# Side-chain replacements in a minibinder against an alpha-L-rhamnosidase C-terminal domain-containing protein

The target was an alpha-L-rhamnosidase C-terminal domain-containing protein from Echinimonas agarilytica, possibly represented by a single domain. Its site comprised a helical surface rich in aromatic residues, a neighboring strand and nearby loops.

Target sequence: MNSLNHYAYGTVSRYFYEGILGIKPKSAGFKEITVSPKFGSQLTEVKGGYRTPHGEIVVSWQRNQQLVKLEVVVPKNTTVEIQLPQLSNKSLTLNGNVVTAASELKQLEAGTYQIEGVLHAAFD

Starting 87-residue binder: HLSAEQLLNAAGERFLVLHAKANKGAPFELPGGSIKAKPADPSEPSEAEAKLMRRKMRRFERRMTRVVASGRPPSAKEARALLNILN

Structure prediction before any mutation:
């Protein structure tokens, strides 16, 4: 991953972008990106923007107990795969619509995506 | 058995919890973002405890810098050593 620390921040910030926010390139040039956030039980609000040649991908989420609200803003000329293994499939929504298959999150193009879901009990 | 990724995630969360405790709940600032933690133990640390927390965080940052500079993903052993700095 190209450095996102803007010279003002150490390598811990780079780690948080890749680890906690889960933003990683799926292909060279950042045209394809994977977003796989980690919803730690002691983290309540997480936000980060990653600058790519195509614009900024923004990932933000809030956690209240078992409820997670996630927003991903995908820049132009970019596709994103969102991976949410910690969230139950029973109540997962994308922009207010029920998600029934992981394939619905596999190739999201430019736009704003609001996802809500409930953490699996095994991940609390 | 925890994977290297799982251990790094645990270390990252621990770092953010220490930051929140040492800084009265202030968010940890990122380039272009922030991370807010709510420690499971909300008790306020003493000044001596906060100083120790900040020292552990600095040691973690130095070690993480060397791991990143290596260009290799850390092993599970290295990830545990990183976590242990914060415990």
């Amino acid at each position: 991953m190209n450095s996102l620390n803007h010279y003002a921040y150490g390598t811990v910030s780079r780690y948080f972008y890749e680890g906690i926010l889960g933003i990683k390139p799926k292909s060279a040039g950042f045209k394809e990106i994977t977003v796989s956030p980690k919803f730690g039980s002691q983290l309540t609000e997480v936000k980060g923007g990653y600058r790519t040649p195509h614009g900024e991908i923004v990932v933000s989420w809030q956690r209240n107990q078992q409820l997670v609200k996630l927003e991903v803003v995908v820049p132009k000329n970019t596709t994103v795969e969102i991976q949410l293994p910690q969230l139950s499939n029973k109540s997962l929504t994308l922009n207010g619509n029920v998600v029934t298959a992981a394939s619905e999150l596999k190739q999201l193009e430019a736009g704003t995506y609001q996802i809500e879901g409930v953490l699996h009990a095994a991940f609390d | 058995h925890l994977s290297a990724e799982q251990l790094l995630n645990a270390a990252g969360e621990r770092f953010l919890v220490l930051h929140a405790k040492a800084n009265k709940g202030a968010p940890f600032e990122l380039p272009g973002g922030s991370i807010k933690a709510k420690p499971a133990d909300p008790s306020e640390p003493s000044e001596a405890e906060a100083k120790l927390m900040r020292r552990k965080m600095r040691r973690f940052e130095r070690r993480m810098t060397r791991v990143v500079a290596s260009g290799r993903p850390p092993s599970a052993k290295e990830a545990r050593a990183l976590l242990n700095i914060l415990n």

All structures and effects on binding reported here came from computation rather than experiment. Each trial was compared with the working design, the best obtained up to that point. Residues belong to the binder unless assigned to the target.

## p.Phe15Ser + p.Leu30Glu + p.Phe60Pro

After these replacements, the binder was predicted to bind far more loosely. Phe15 in the first helix, Leu30 in a loop and Phe60 in the second helix had together covered target Val12, Ser13, Phe16 and Tyr17. The variant could not be placed reliably. Loss of nonpolar packing and disruption of the helix by proline were both plausible causes.

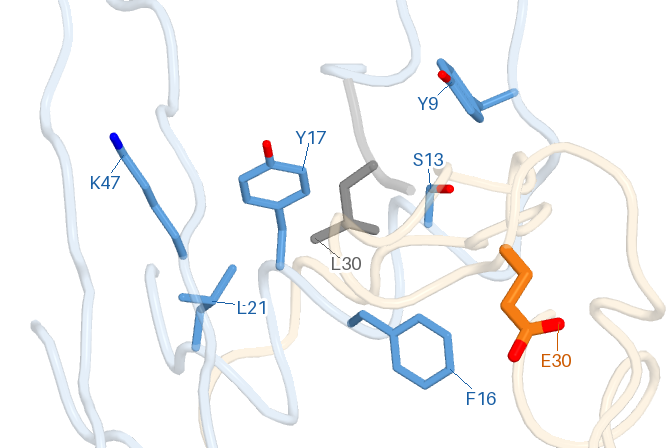
p.Leu30Glu overlaid on the earlier pose near target Ser13, Phe16 and Tyr17, with the old side chain gray, the new one orange and target residues blue. Dashes in these pictures mark polar contacts in a single prediction; only those that persist from model to model count as bonds in the text.

## p.Gly32Val + p.Ile35Glu

With this pair, the modelled association deteriorated. Loop residue Gly32 had formed a backbone hydrogen bond with target Gly49, whereas valine packed against target Gly49 and Tyr50. On the binder's strand, Ile35 had contacted target Phe16 and Val46, while glutamate lay against target Tyr17 in a shifted pose. A charge may have suited this nonpolar surface poorly.

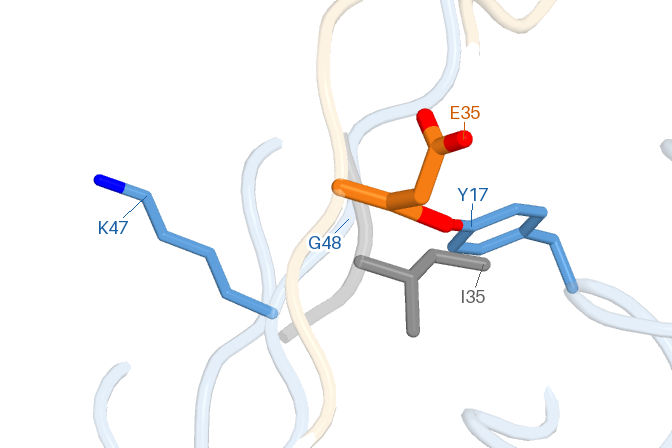
p.Ile35Glu near target Tyr17, Lys47 and Gly48, with the old binder overlaid on the new pose.

## p.Val17Pro + p.Thr65Val

Relative to the working design, these replacements made the predicted interaction much weaker. Pro17 retained valine's contact with target Gln42, but proline probably strained the first helix. The pose shifted, and Glu13 lost its hydrogen bonds to the backbone of target Ser41 and Gln42. In the second helix, Val65 lacked the hydroxyl that had bonded to target Thr11.

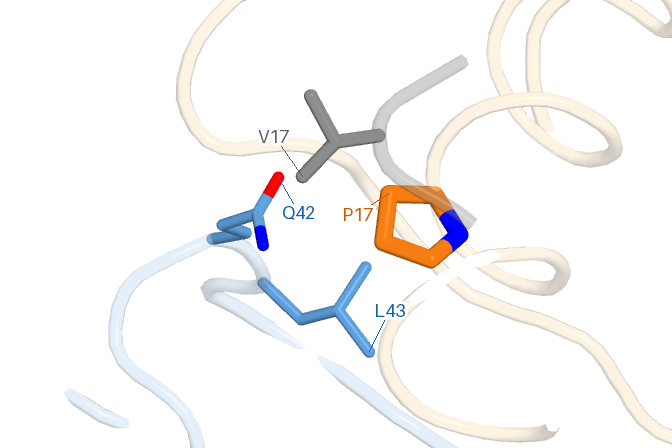
p.Val17Pro beside target Gln42 and Leu43.

## p.Leu8Arg + p.Glu13Gln + p.Gly32Ala

After this combination, the binder was expected to bind much more loosely. It removed the leucine packed against target Tyr15, neutralized the carboxylate facing the target's Ser41–Gln42 backbone and added a methyl group to the loop glycine. No dependable pose emerged to distinguish these effects.

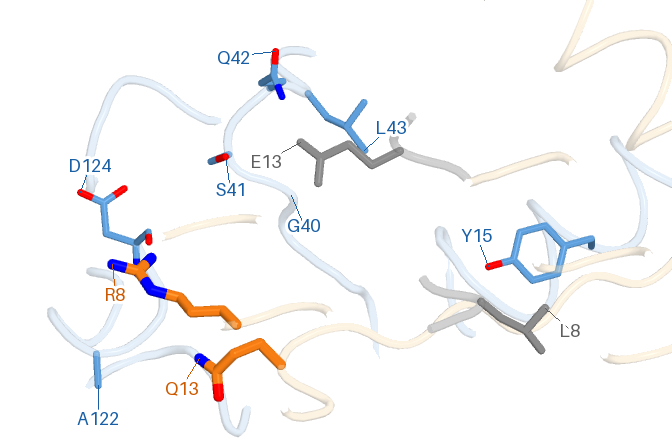
p.Glu13Gln and p.Leu8Arg overlaid on the earlier pose near target Tyr15, Ser41, Gln42 and Leu43.

## p.Glu13His + p.Lys36His + p.Ala37Trp

With these replacements, the computed association deteriorated sharply. His13 bonded to the backbone of target Lys38 and Gly40 instead of Ser41 and Gln42. His36 paired with target Lys47 instead of Thr44 and Glu45, and Trp37 packed on target Leu43 and Val46, where alanine had made little contact. The new contacts apparently did not compensate for losses such as that of Leu30 against target Phe16.

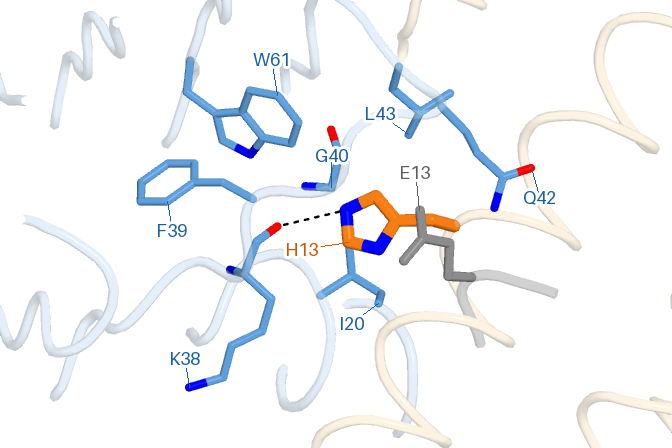
p.Glu13His among target Ile20, Lys38, Gly40, Gln42 and Leu43.

## p.Ile35Ser + p.Glu61Arg

This pair left the predicted interaction neither stronger nor weaker. Ser35 gave up isoleucine's packing, and Arg61 in the second helix lost glutamate's contact with target Val12. In the shifted pose, however, Leu16 reached target Ile20 and Val17 reached target Leu43, possibly offsetting the losses. The working design was kept.

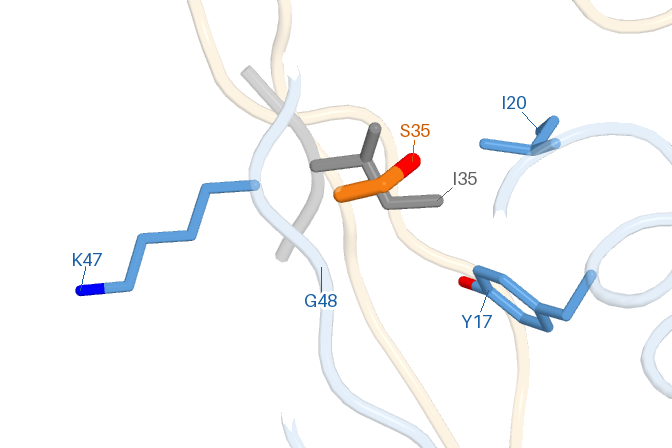
p.Ile35Ser near target Tyr17, Lys47 and Gly48, with the old binder overlaid on the new pose.

## p.Leu8Tyr + p.Leu16Asn + p.Ala37Met

After these replacements, the modelled binder bound more loosely. Tyr8 still contacted target Tyr15, and Met37 added packing on target Phe16, Leu43 and Val46 as the pose moved. However, the first-helix leucine against target Phe16 and Leu43 became an asparagine against target Phe16 and Ile20, probably an unfavorable setting for an amide.

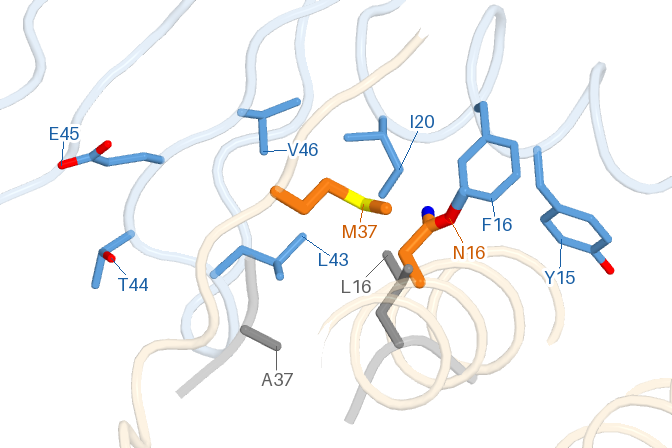
p.Leu16Asn and p.Ala37Met near target Phe16, Ile20, Leu43 and Val46.

## p.Phe15Tyr + p.Leu30Ile

With these conservative replacements, the predicted association held, and the working design remained unchanged. Binder Tyr15 preserved phenylalanine's packing on target Val12 and Phe16. Ile30 only grazed the target surface that leucine had covered, but stayed nonpolar, which may explain the tolerance.

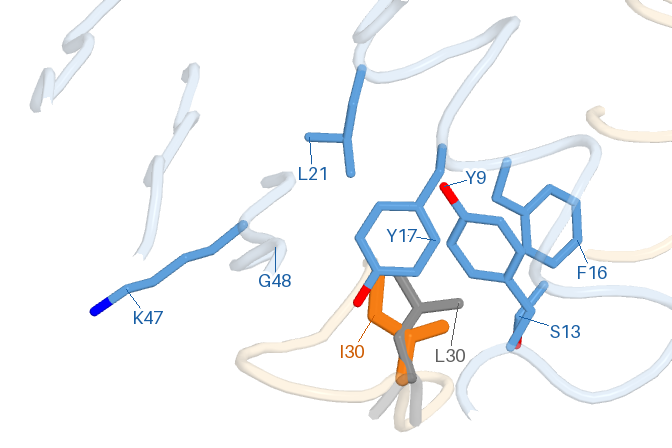
p.Leu30Ile beside target Ser13, Phe16, Tyr17 and Leu21.

## p.Ile35Arg + p.Thr65Asn

Relative to the working design, this pair weakened the computed interaction. Arg35 exchanged isoleucine's nonpolar contacts for a salt bridge with target Glu18 and a hydrogen bond to target Gly49. Asn65 lost the bond to target Thr11. The accompanying shift separated Leu8 from target Tyr15 and Phe15 from target Phe16, which may have outweighed the salt bridge.

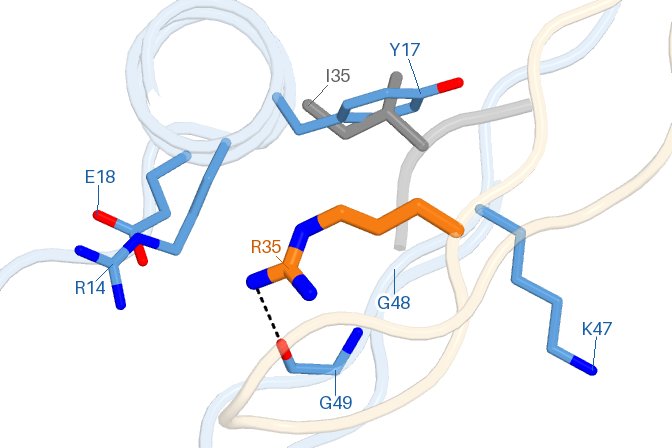
p.Ile35Arg near target Tyr17, Glu18 and Gly49, with the old binder overlaid on the new pose.

## p.Leu8Val + p.Lys38Gln

After this pair, the binder was predicted to bind far more loosely. Valine, shorter and less suited to helices than leucine, may have served poorly against target Tyr15. Strand residue Lys38 had bonded to target Gln42 through its backbone, which glutamine could also supply. Without a credible pose, the size of the loss remained unexplained.

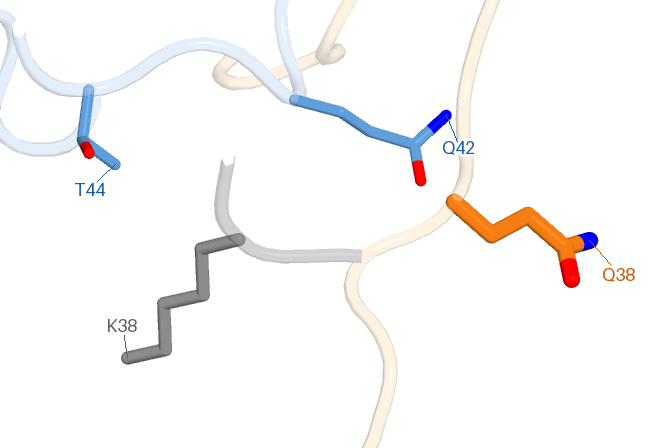
p.Lys38Gln overlaid on the earlier pose near target Gln42 and Thr44.

## p.Glu5Asn + p.Phe15Leu + p.Ser34Tyr

With these replacements, the modelled association improved, and the variant became the working design. Asn5 in the first helix lost the salt bridge to target Lys38, while Leu15 retained contact with target Phe16 but not Val12. Ser34 had paired with the backbone of target Lys47. Tyr34 instead paired with target Gly49, bonded through its backbone to target Tyr17 and packed along target Lys47, Gly48 and Gly49.

The pose shifted so that Gly32 paired with target Arg51 and Leu16 reached target Ile20. Glycines leave a flat surface suited to an aromatic ring, so Tyr34 plausibly helped, although its contribution was not isolated.

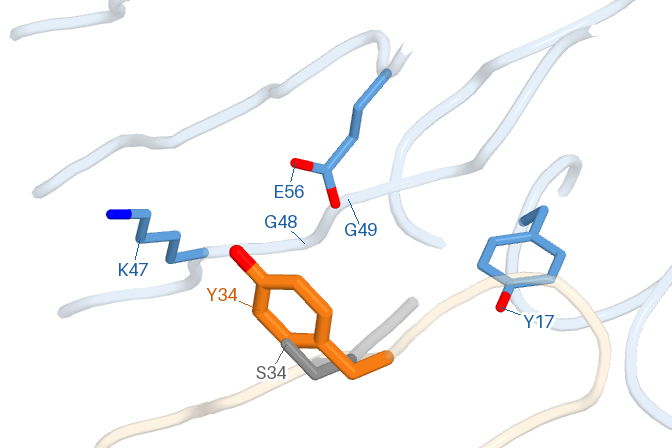
p.Ser34Tyr beside target Tyr17, Lys47, Gly48 and Gly49, with the old binder overlaid on the new pose.

## p.Asn9Asp + p.Leu30Phe

Against the new working design, this pair made the predicted interaction weaker. In the first helix, Asp9 traded contact with target Gly19 for a salt bridge to target Arg14, and Phe30 retained packing on target Phe16 and Tyr17. The binder moved, however, and Leu8 lost target Tyr15 while Glu13 lost its bond to target Ser41, perhaps accounting for the decline.

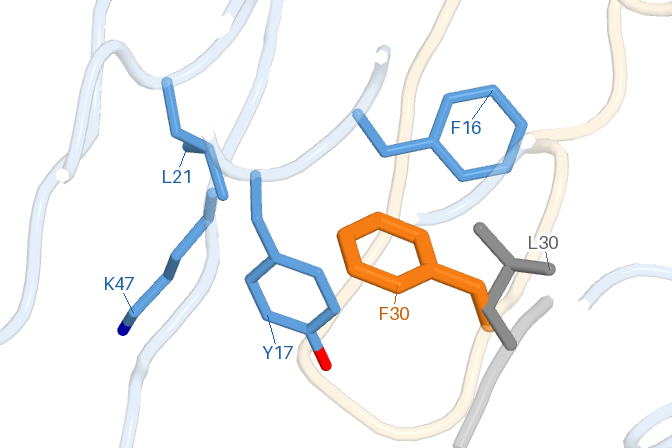
p.Leu30Phe near target Phe16, Tyr17 and Leu21, with the old binder overlaid on the new pose.

## p.Arg14Phe + p.Glu61Pro + p.Met64Phe

After these replacements, much looser binding was expected. Phe14 and Pro61 packed on target Gln42 and Leu4, respectively, which their predecessors had only brushed. Phe64 contacted target Tyr15, whereas methionine had contacted target Val12. These contacts did not explain the loss, although proline may have destabilized the second helix.

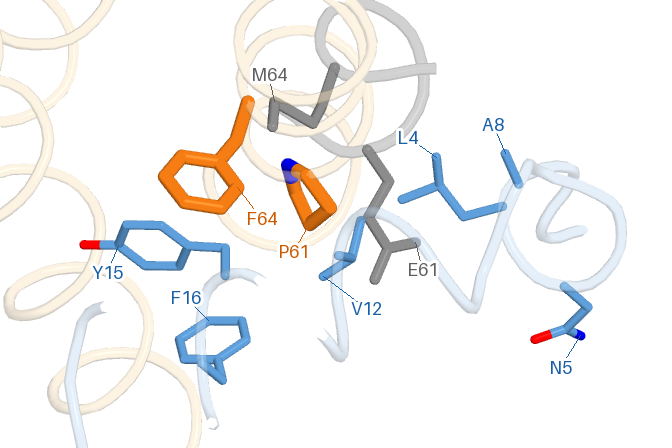
p.Glu61Pro and p.Met64Phe near target Leu4, Val12 and Tyr15.

## p.Arg62Lys + p.Thr65Val

With this second-helix pair, the computed association held, and neither replacement was adopted. Position 62 made no lasting contact with either side chain. Thr65 no longer bonded to target Thr11 in the working design, so valine probably had little to disturb.

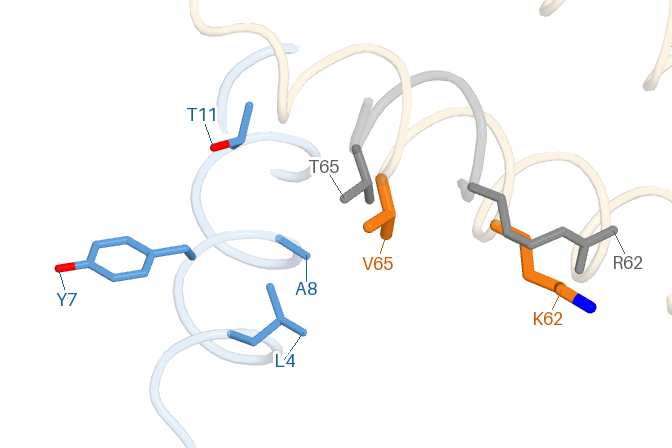
p.Thr65Val and p.Arg62Lys near target Tyr7, Ala8 and Thr11.

## p.Arg14Met + p.Pro39Arg + p.Val68Ser

Relative to the working design, this combination weakened the predicted interaction. Positions 14 and 39 stayed marginal to the site around target Gln42, and Ser68 in the second helix still touched target Thr11. The contacts offered no clear explanation, though serine presented less nonpolar surface than valine.

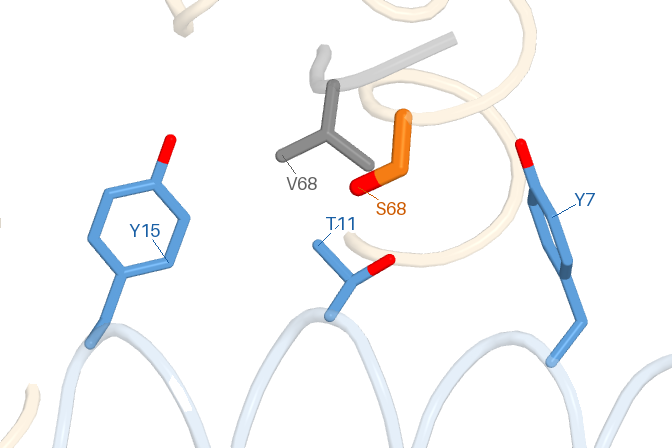
p.Val68Ser near target Tyr7, Thr11 and Tyr15.

## p.Arg14Lys + p.Leu15Ala

After this pair, the modelled binder bound more loosely. Lys14 lost a marginal contact with target Gln42, and Ala15 no longer reached target Phe16. The pose shifted, separating Leu16 from target Ile20 and Gly32 from target Arg51. This was consistent with a need for bulk at position 15.

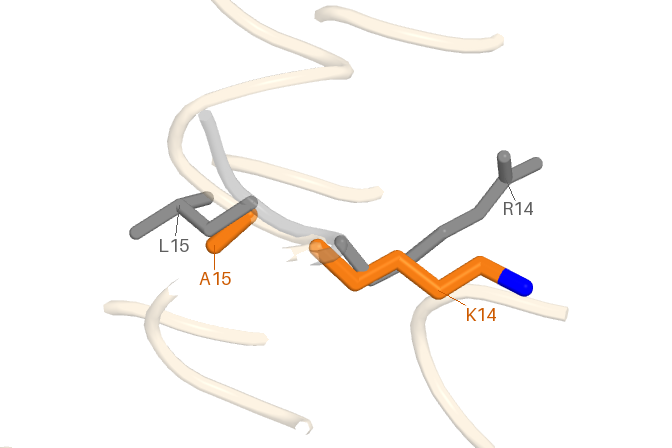
p.Leu15Ala and p.Arg14Lys, with the old binder overlaid on the new pose and no target residue close enough to be drawn.

## p.Leu15Tyr + p.Pro31Ala

With these replacements, the predicted association improved, and both were carried forward. Binder Tyr15 packed on target Phe16, as leucine had. Loop residue Ala31 kept proline's contacts with target Tyr9 and Tyr17 and added a backbone hydrogen bond to target Ser13, plausibly through the amide hydrogen that proline lacks. Target Tyr15 also gained hydrogen bonds with the backbone of Leu8 and Gly12, and packing from Phe60. Neither replacement was tested alone.

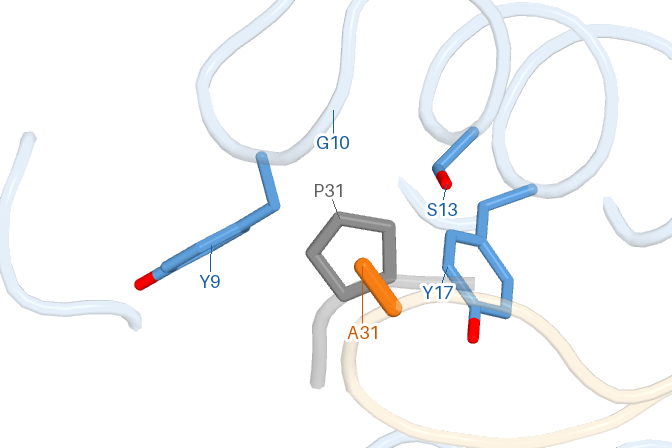
p.Pro31Ala beside target Tyr9, Gly10, Ser13 and Tyr17.

## p.His1Gln + p.Lys36Glu

This pair made the computed interaction neither stronger nor weaker and was not adopted. The N-terminal residue remained free of steady contacts. Position 36 paired with target Lys47 through its backbone before and after, which probably explained its tolerance of charge reversal.

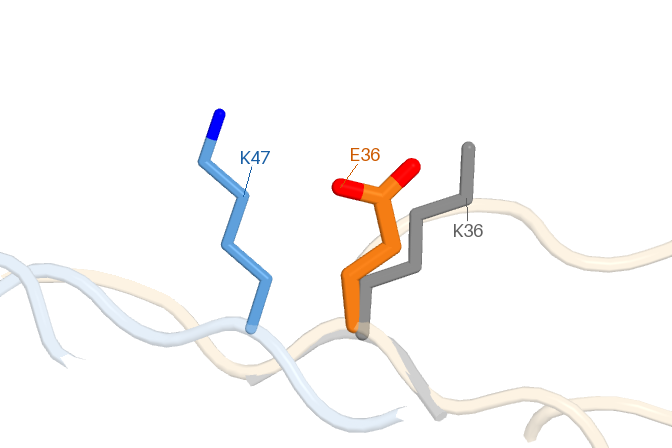
p.Lys36Glu beside target Lys47.

## The resulting design and the target's preferences

The best design differed from the start by p.Glu5Asn + p.Phe15Tyr + p.Pro31Ala + p.Ser34Tyr. It was predicted to bind far better, through a confidently modelled interface.

Final sequence: HLSANQLLNAAGERYLVLHAKANKGAPFELAGGYIKAKPADPSEPSEAEAKLMRRKMRRFERRMTRVVASGRPPSAKEARALLNILN

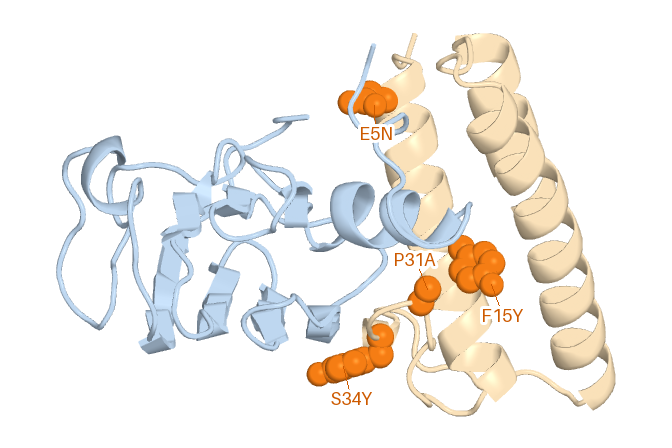
The final complex, with the target pale blue, the binder pale orange and side chains differing from the start as orange spheres.

Because replacements were tested in groups, preferences at single positions were inferences. The predictions favored nonpolar coverage of the target's helical surface: Leu8, Phe60 and Met64 against target Tyr15, a large residue at 15 and leucine or isoleucine at 30 near target Phe16, and Leu16 against target Ile20 and Leu43. They also favored Glu13 facing the target's Ser41–Gln42 backbone, Ala31 beside target Ser13, glycine at 32, and backbone pairing along the target strand, with Tyr34 lying over its glycines.

Features to avoid, according to the predictions, were proline within either helix, small residues at 15, charge at 30 or 35, a polar residue at 16, and salt bridges gained at the expense of the existing packing.